The target is an archaeal dinitrogenase iron-molybdenum cofactor biosynthesis domain-containing protein.

Target sequence: MKVAIVHNKENDLSPLDMGEIISIVDTDEKKVSQYENPGFERVPGGKEIAMATILRLKPDALIVKDGMMCPGSYRMSMGRIKFAYLQEEKLDDVLPKLENVGDFLTDDIPVDVYREDD

Starting minibinder sequence: RERRPRPPLTAEQRRLKREFWAEIDRFERLFAAAARSGAPDRERQRVAAALLAYVESVPGFEPLGPIESYDARDGFQ

Here is the predicted structure of the unmutated complex.
């Protein structure tokens, strides 16, 4: 399956509008494809633009953490991808978890993932 | 932690920002109406598709090809 991860140049998982890179991990081929994130620091709508870009890449899932999304980016994704709520902060720490990512995909993520408040 | 100061927004950029948020508010009303409709899941999907199309129409949005691909086998352990 294909899993999307938004992160910065230091490989820290980042909010959709604060990561320079969208990585698509193919868990079957064990390959990473990296794309520039057009939502990076974009005002207005950086998180929405990032989500639109992710959806065009057609992953099966997106890795999420608290504060990563906003209501708009979550709503535009509904019914199109699933989510994996993980606590890892670095791309290299996420990769080992992806062997079994199918076991914890969900449509129902905590509200803190997409809360608008800073 | 700032690398360089961003230039102030132009009048045009401020207008675009206000227009974007006005459209987001409009979509919020459409999602609320969808929740009250006779087919809330179908209507939410329709509104979500319209929101996605709006975001894709924002100036400067474009599809991108990959900048890099690499073998990650060792990372899966």
């Amino acid at each position: 399956m294909k899993v999307a991860i938004v992160h910065n140049k230091e490989n820290d998982l980042s909010p959709l509008d604060m990561g320079e890179i969208i990585s698509i991990v193919d868990t079957d081929e064990k390959k990473v494809s990296q794309y520039e994130n057009p939502g990076f620091e974009r005002v207005p709508g950086g998180k929405e633009i990032a989500m639109a870009t992710i959806l065009r890449l057609k992953p099966d899932a997106l890795i999420v953490k608290d504060g990563m999304m906003c209501p708009g980016s979550y709503r535009m994704s509904m019914g199109r991808i699933k989510f994996a709520y993980l606590q890892e902060e670095k791309l290299d720490d996420v990769l080992p978890k992806l062997e079994n990512v199918g076991d914890f995909l969900t449509d129902d993520i905590p509200v803190d993932v997409y809360r608008e408040d800073d | 932690r700032e690398r360089r100061p961003r230039p102030p927004l132009t009048a045009e950029q401020r207008r675009l920002k206000r227009e974007f948020w006005a459209e987001i508010d409009r979509f919020e009303r459409l999602f609320a109406a969808a929740a009250r409709s006779g087919a809330p899941d179908r209507e939410r999907q329709r509104v979500a598709a319209a929101l996605l199309a709006y975001v894709e129409s924002v100036p400067g949005f474009e599809p991108l090809g990959p900048i890099e691909s690499y073998d990650a086998r060792d990372g899966f352990q």

All structures and binding effects described here are predicted by computation, not measured.

The first mutant changes binder isoleucine 24 to asparagine and phenylalanine 61 to valine. Ile24, in the first helix, has no stable target contact, while the loop residue Phe61 rests against target Ile49, Ala52 and Arg56. The binder's predicted hold is essentially unchanged, so the starting design remains the current lead. Asn24 grazes target Glu48. Val61 still meets target Ile49, and its backbone hydrogen-bonds to target Arg56, perhaps offsetting the lost packing.

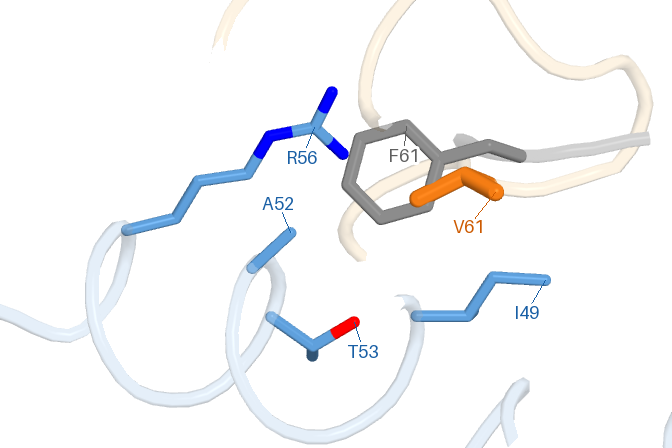
Phenylalanine 61 (gray, old) to valine (orange, new), with target Ile49, Ala52, Thr53 and Arg56 in blue. These views use one predicted model apiece and draw its polar contacts as dashes; the discussion ignores those that don't recur across predictions.

Alanine 49 to aspartate, in the second helix, is paired with glycine 75 to aspartate, in the C-terminal loop. Ala49 lightly touches target Arg80, and Gly75 target Leu95 and Pro96. The computed outcome is no real change in binding, and neither is kept. Asp49 forms a salt bridge with target Arg80 and Asp75 leans on target Leu95, but binder Tyr70 leaves target Gln34.

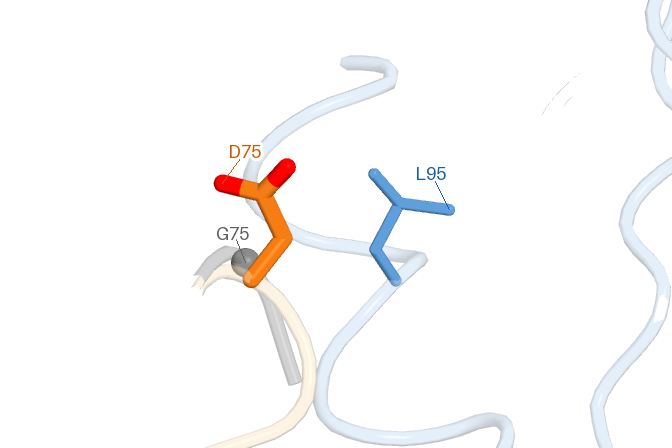
Glycine 75 to aspartate, beside target Leu95.

Glycine 65 to leucine alters a loop residue that grazes target Tyr35. The substitution is predicted to enhance affinity and enters the current lead. Leu65 lies against target Glu36 and pairs with its backbone, while binder Ile67 reaches target Ile21. Replacing flexible glycine probably steadies the loop and extends the neighboring strand pairing.

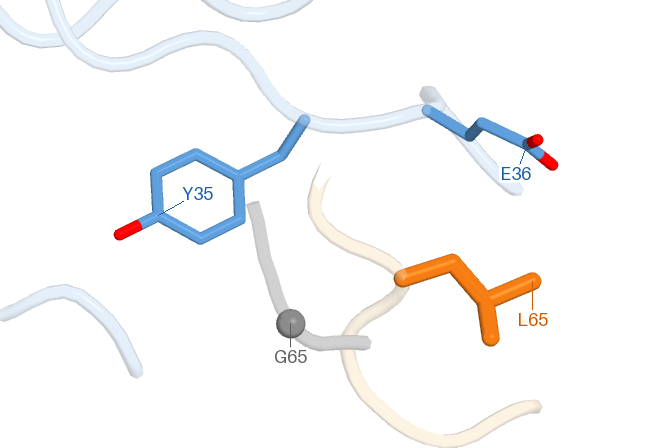
Glycine 65 to leucine, with target Tyr35 and Glu36.

The next mutant combines phenylalanine 20 to glutamine with phenylalanine 76 to tyrosine. Helical Phe20 contacts target Pro44, Gly45 and Glu48; Phe76, in the C-terminal loop, nestles among target Val25, Thr27, Lys30, Leu95, Leu98 and Glu99. The pair renders the binder less potent in predicted binding and is discarded. Gln20 retains target Pro44 and hydrogen-bonds to the target Gly45 backbone, while Tyr76 trades target Thr27, Leu98 and Glu99 for Lys31 and Val32. Binder Ser69 and Ala72 lose their hydrogen bonds to the target. Added polarity at either position may disturb the fit.

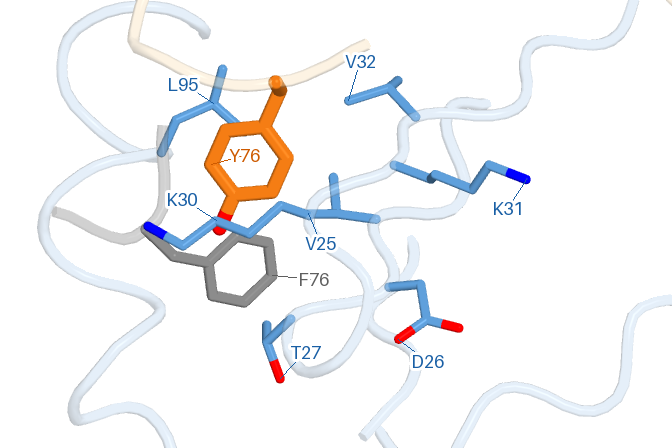
Phenylalanine 76 to tyrosine, with the old binder overlaid on the new pose, near target Val25, Lys30, Val32 and Leu95.

Glutamate 28 to alanine removes a first-helix side chain that forms a salt bridge with target Arg75. In the current lead, it seems favorable to modelled binding and is retained. Ala28 only skims target Arg75, but binder Phe31 and Gln45 now reach target Met78 and Gly79, respectively. The smaller residue may let the helices settle better, outweighing the salt bridge.

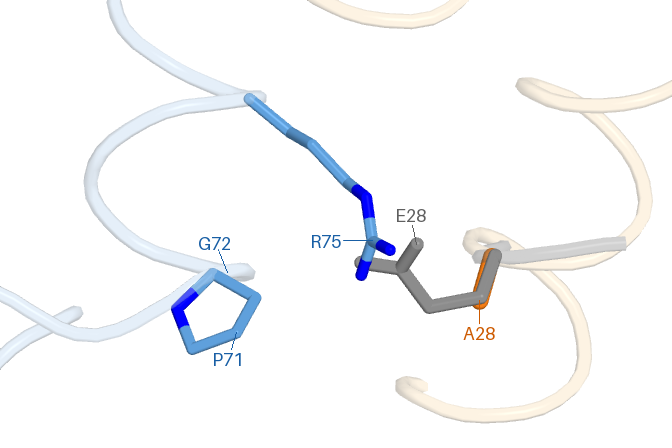
Glutamate 28 to alanine, with target Pro71, Gly72 and Arg75.

Tryptophan 21 to tyrosine accompanies arginine 73 to aspartate. Helical Trp21 brushes target Glu48, and the loop residue Arg73 both packs and pairs backbones with target Lys30. In this mutant the expected hold on the target is about the same, and the current lead stands. Tyr21 grazes target Pro44 and Gly45, and Asp73 target Glu29 and Lys30, suggesting that the arginine's contacts are dispensable here.

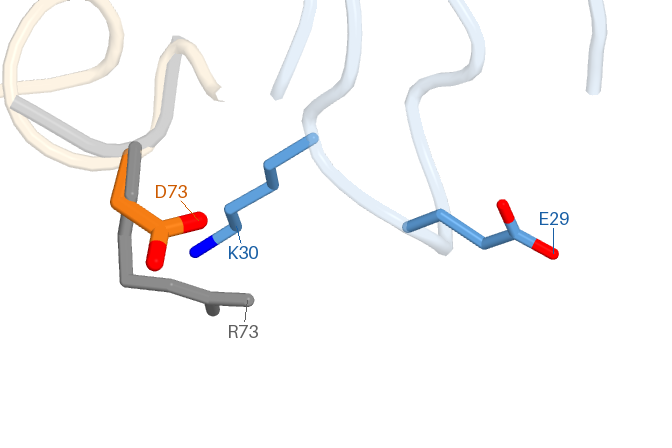
Arginine 73 to aspartate, near target Glu29 and Lys30.

Lysine 17 to arginine is combined with glutamate 62 to proline. Lys17, in the first helix, rests on target Pro44, and the loop backbone at Glu62 hydrogen-bonds to target Arg56. The outcome is a large predicted gain in binding, and both are carried forward. Arg17 forms a salt bridge with target Glu36, and Pro62 meets target Tyr35 and Leu57. The binder also shifts: its Phe20 moves from target Pro44, Gly45 and Glu48 to Pro38, and its Trp21 engages target Glu36 and Pro38. The new charge pair, a stiffer loop or both could favor this seating.

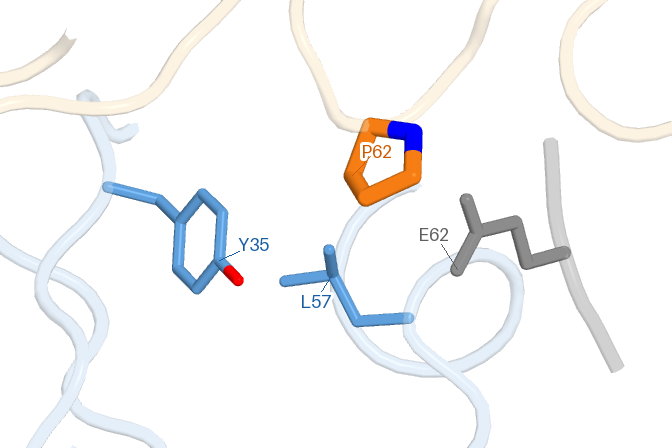
Glutamate 62 to proline, with the old binder overlaid on the new pose, beside target Tyr35 and Leu57.

Proline 66 to phenylalanine and serine 69 to aspartate lie just before and within the binder's strand, where the old residues contact target Tyr35 and Ser33, respectively. The pair is computed to be affinity-enhancing and joins the current lead. Phe66 spans target Ser33 and Tyr35, while Asp69 keeps target Ser33 and adds a salt bridge to target Lys31. Broader packing and complementary charge may both contribute.

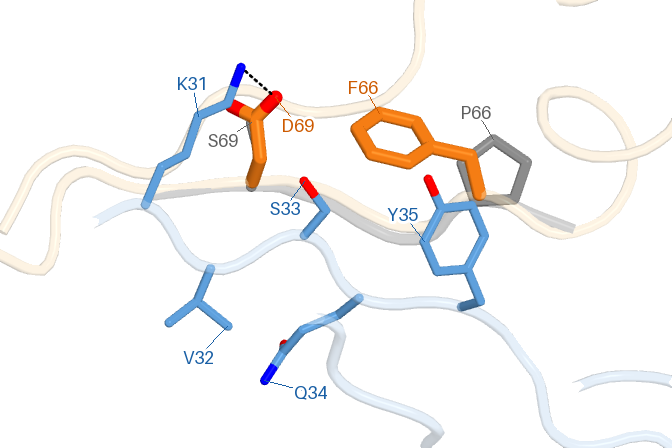
Proline 66 to phenylalanine and serine 69 to aspartate, along target Lys31 through Tyr35.

Arginine 1 to proline changes the binder's N-terminal residue, which has no lasting target contact. It leaves the binder neither more nor less potent in predicted binding and is not adopted. Pro1 is similarly unengaged, which likely explains the result.

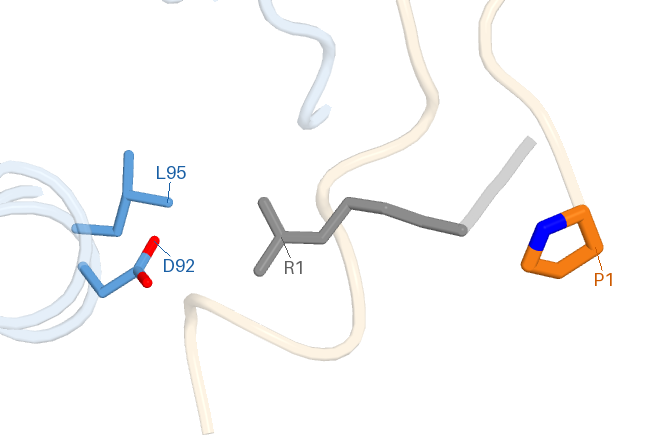
Arginine 1 to proline, with target Asp92 and Leu95.

Glutamine 45 to threonine shortens a second-helix residue lying against target Arg75. The substitution seems inconsequential for computed binding and is set aside. Thr45 scarcely reaches that arginine, so the contact probably contributes little.

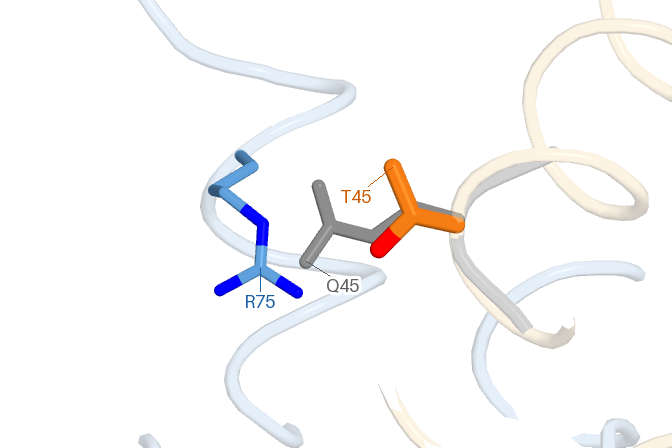
Glutamine 45 to threonine, beside target Arg75.

Proline 62 to glutamate and leucine 65 to methionine share a loop. Pro62 touches target Leu57, while Leu65 covers target Tyr35, Glu36 and Pro38. This mutant's modelled hold is essentially unchanged, and the current lead is retained. Glu62 keeps target Leu57 and hydrogen-bonds to target Tyr35; Met65 preserves leucine's packing and backbone pairing. Proline thus appears nonessential in this background.

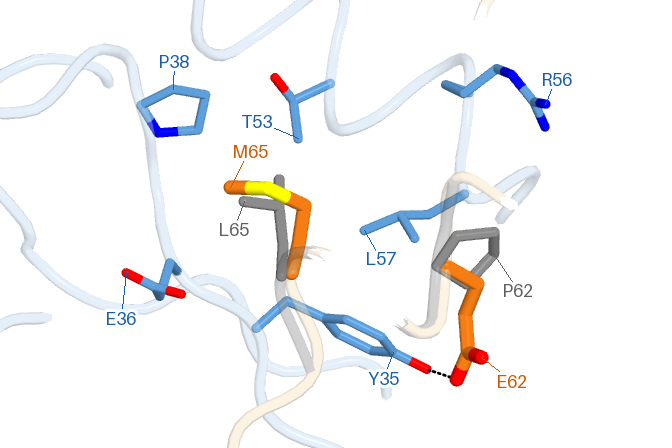
Proline 62 to glutamate and leucine 65 to methionine, with target Tyr35, Glu36, Pro38 and Leu57.

Glycine 75 to aspartate is now tested alone, with the glycine still grazing target Leu95 and Pro96. The predicted outcome is no appreciable change in binding, so glycine stays. Asp75 contacts target Leu95 but approaches target Asp92, where repulsion may cancel any benefit.

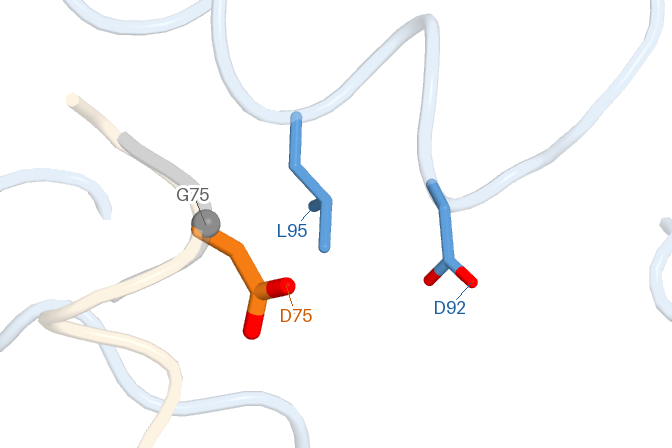
Glycine 75 to aspartate, near target Asp92 and Leu95.

Phenylalanine 61 to leucine replaces a ring that now sits against target Thr53, Arg56 and Leu57. It is predicted to be affinity-neutral and is not kept. Leu61 retains only target Arg56, implying that the ring's wider reach adds little.

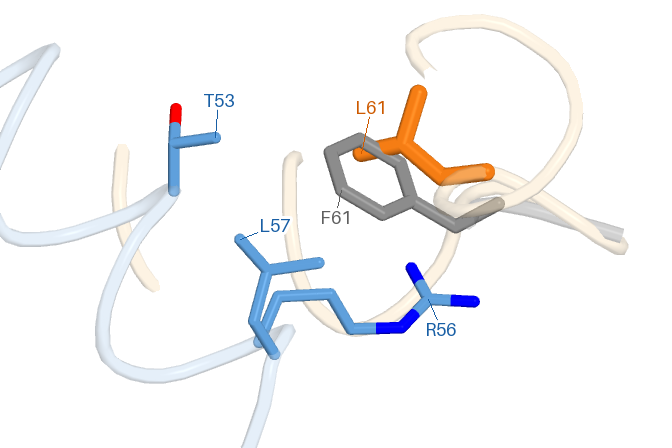
Phenylalanine 61 to leucine, with target Thr53, Arg56 and Leu57.

Tryptophan 21 to phenylalanine is paired with isoleucine 67 to leucine. Trp21 contacts target Glu36 and Pro38, while the strand residue Ile67 lies along target Gln34 through Glu36 and bonds to the Gln34 backbone. The pair leaves expected binding potency about the same and is not adopted. Both replacements reproduce these contacts, consistent with their similar hydrophobic character.

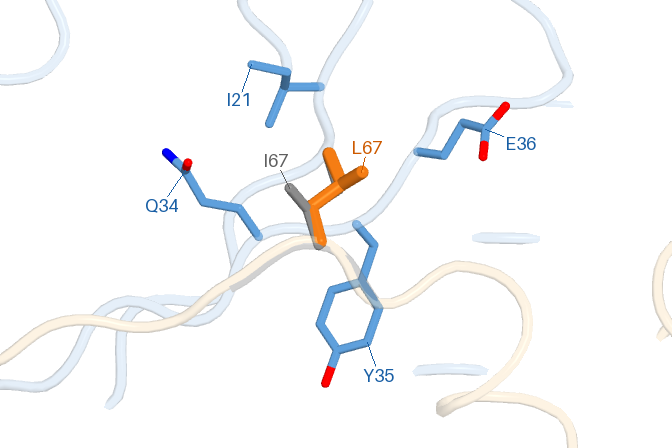
Isoleucine 67 to leucine, with target Ile21, Gln34, Tyr35 and Glu36.

Glutamate 56 to phenylalanine, in the second helix, comes with aspartate 71 to asparagine, in the strand. Glu56 skims target Leu55, Arg56, Lys58 and Arg80, and Asp71 target Lys30. Together they seem immaterial to predicted binding, and the current lead stands. Asn71 remains peripheral, whereas Phe56 settles on target Leu55 and Arg56. The contacts do not explain why this packing brings no gain.

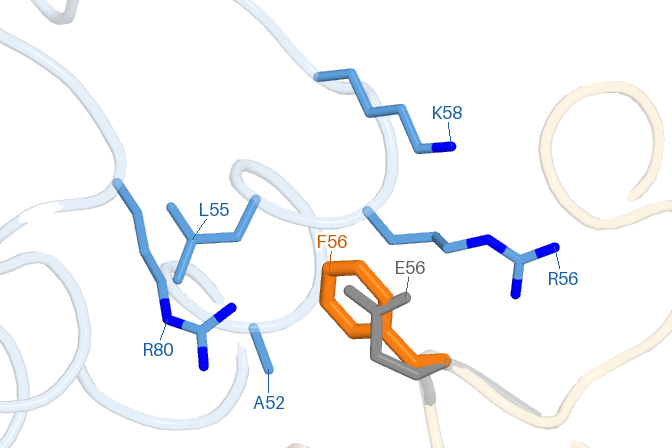
Glutamate 56 to phenylalanine, among target Ala52, Leu55, Arg56, Lys58 and Arg80.

Glutamine 77 to leucine alters the binder's C-terminal residue, which brushes target Pro96. The computed hold on the target is much as before, and glutamine stays. Leu77 makes the same glancing contact, probably too slight to reward hydrophobicity.

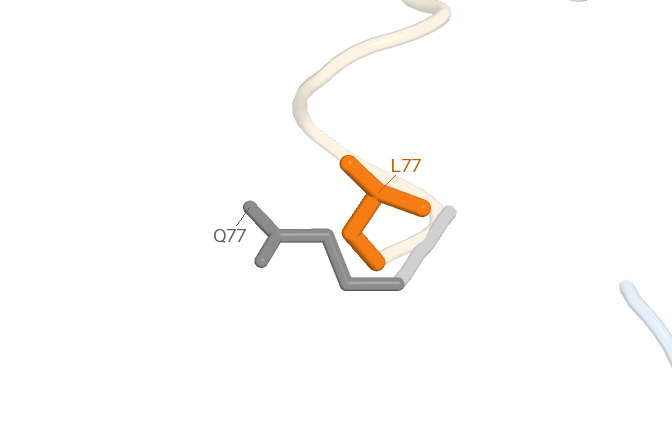
Glutamine 77 to leucine, with no target residue near enough to be drawn.

Phenylalanine 61 to leucine and proline 62 to glutamate are next combined, replacing loop residues that together cover target Thr53, Arg56 and Leu57. The modelled outcome is no real change in binding, and neither is retained. Leu61 rests on target Arg56, while Glu62 forms a salt bridge with that arginine and touches target Leu57. This may balance packing lost at binder positions 61, 65 and 66.

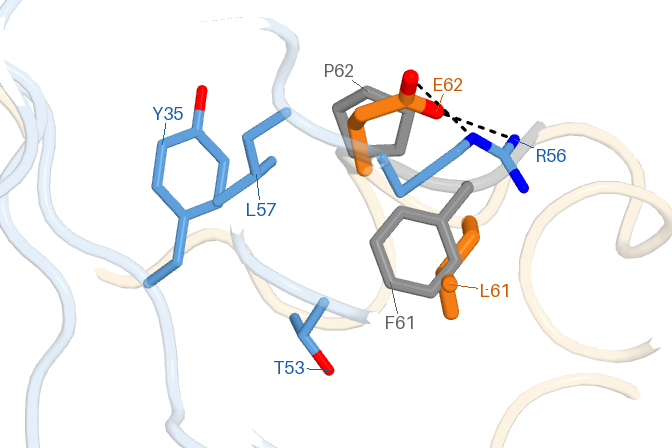
Phenylalanine 61 to leucine and proline 62 to glutamate, with target Tyr35, Thr53, Arg56 and Leu57.

Isoleucine 24 to glutamate accompanies arginine 73 to leucine. Ile24 now fits against target Pro38, Arg42 and Ile49, and Arg73 against target Lys30. The pair is predicted to be strongly affinity-reducing and is rejected. Glu24 keeps only target Pro38, Leu73 moves to target Val32, and binder Ala72 loses its backbone bond to target Lys30. A charge in the largely nonpolar site around position 24 is a plausible cause, and the earlier asparagine was tolerated when that position was scarcely engaged. Neither substitution is tested alone, however.

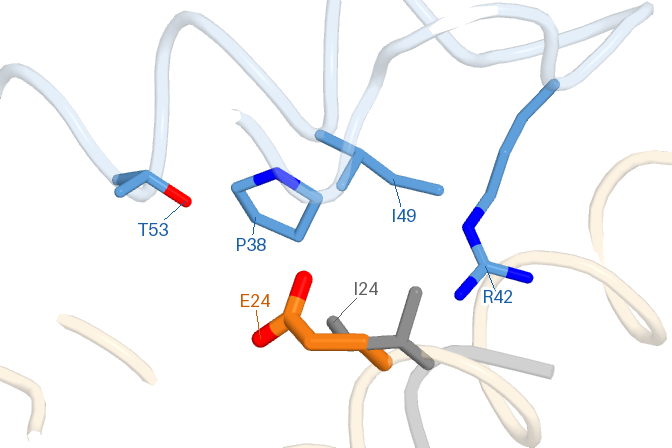
Isoleucine 24 to glutamate, with target Pro38, Arg42, Ile49 and Thr53.

Phenylalanine 66 to isoleucine is combined with phenylalanine 76 to asparagine. Phe66 covers target Ser33 and Tyr35, and Phe76 occupies the patch around target Val25, Leu95 and Leu98. In the current lead, the pair seems unfavorable to predicted binding and is dropped. Ile66 retains target Tyr35, Asn76 makes no stable contact, and binder Asp69 loses its salt bridge. The vacated hydrophobic patch is the likelier cause, since other mutants lose the contact between binder position 66 and target Ser33 without penalty.

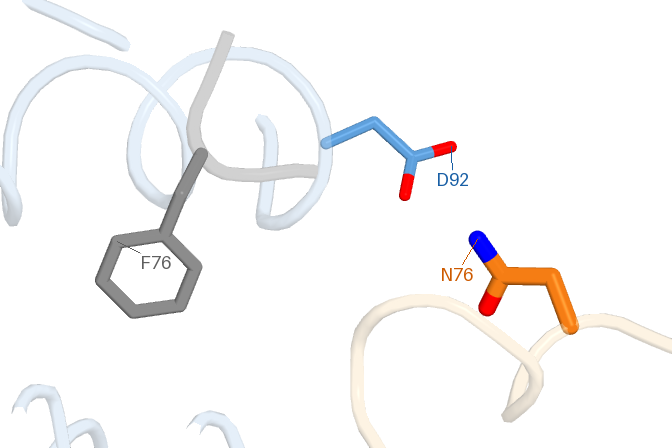
Phenylalanine 76 to asparagine, with the old binder overlaid on the new pose and target Asp92 shown.

The best design overall carries lysine 17 to arginine, glutamate 28 to alanine, glutamate 62 to proline, glycine 65 to leucine, proline 66 to phenylalanine and serine 69 to aspartate. It is predicted to bind far better than the starting design, with a confidently modelled interface.

Final sequence: RERRPRPPLTAEQRRLRREFWAEIDRFARLFAAAARSGAPDRERQRVAAALLAYVESVPGFPPLLFIEDYDARDGFQ

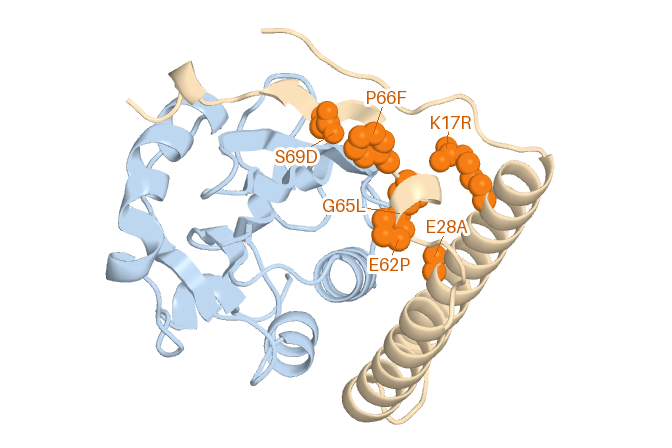
The final complex, with the target in pale blue, the binder in pale orange and side chains that differ from the start as orange spheres.

The predictions favor a binder whose residues 65 to 72 pair backbones with the target strand from Lys30 to Glu36. They support leucine or methionine at binder position 65, isoleucine or leucine at 67, and Phe66 together with Asp69, which faces target Lys31. In the binder's first helix, they favor a small residue at 28, aromatics at 20 and 21 over target Pro38, and probably a hydrophobic residue at 24. Binder Arg17, opposite target Glu36, accompanies the largest predicted gain, although it arrives together with Pro62. Binder Phe76 appears to anchor the tail against target Val25, Leu95 and Leu98.

The predictions argue against glycine at binder position 65 and glutamate at 28. From paired substitutions only, they also discourage a charge at 24 and more polar residues at 20 or 76. Binder positions 61 and 62 tolerate some variety, and the substitutions tried at 1, 45, 75 and 77 offer no expected gain.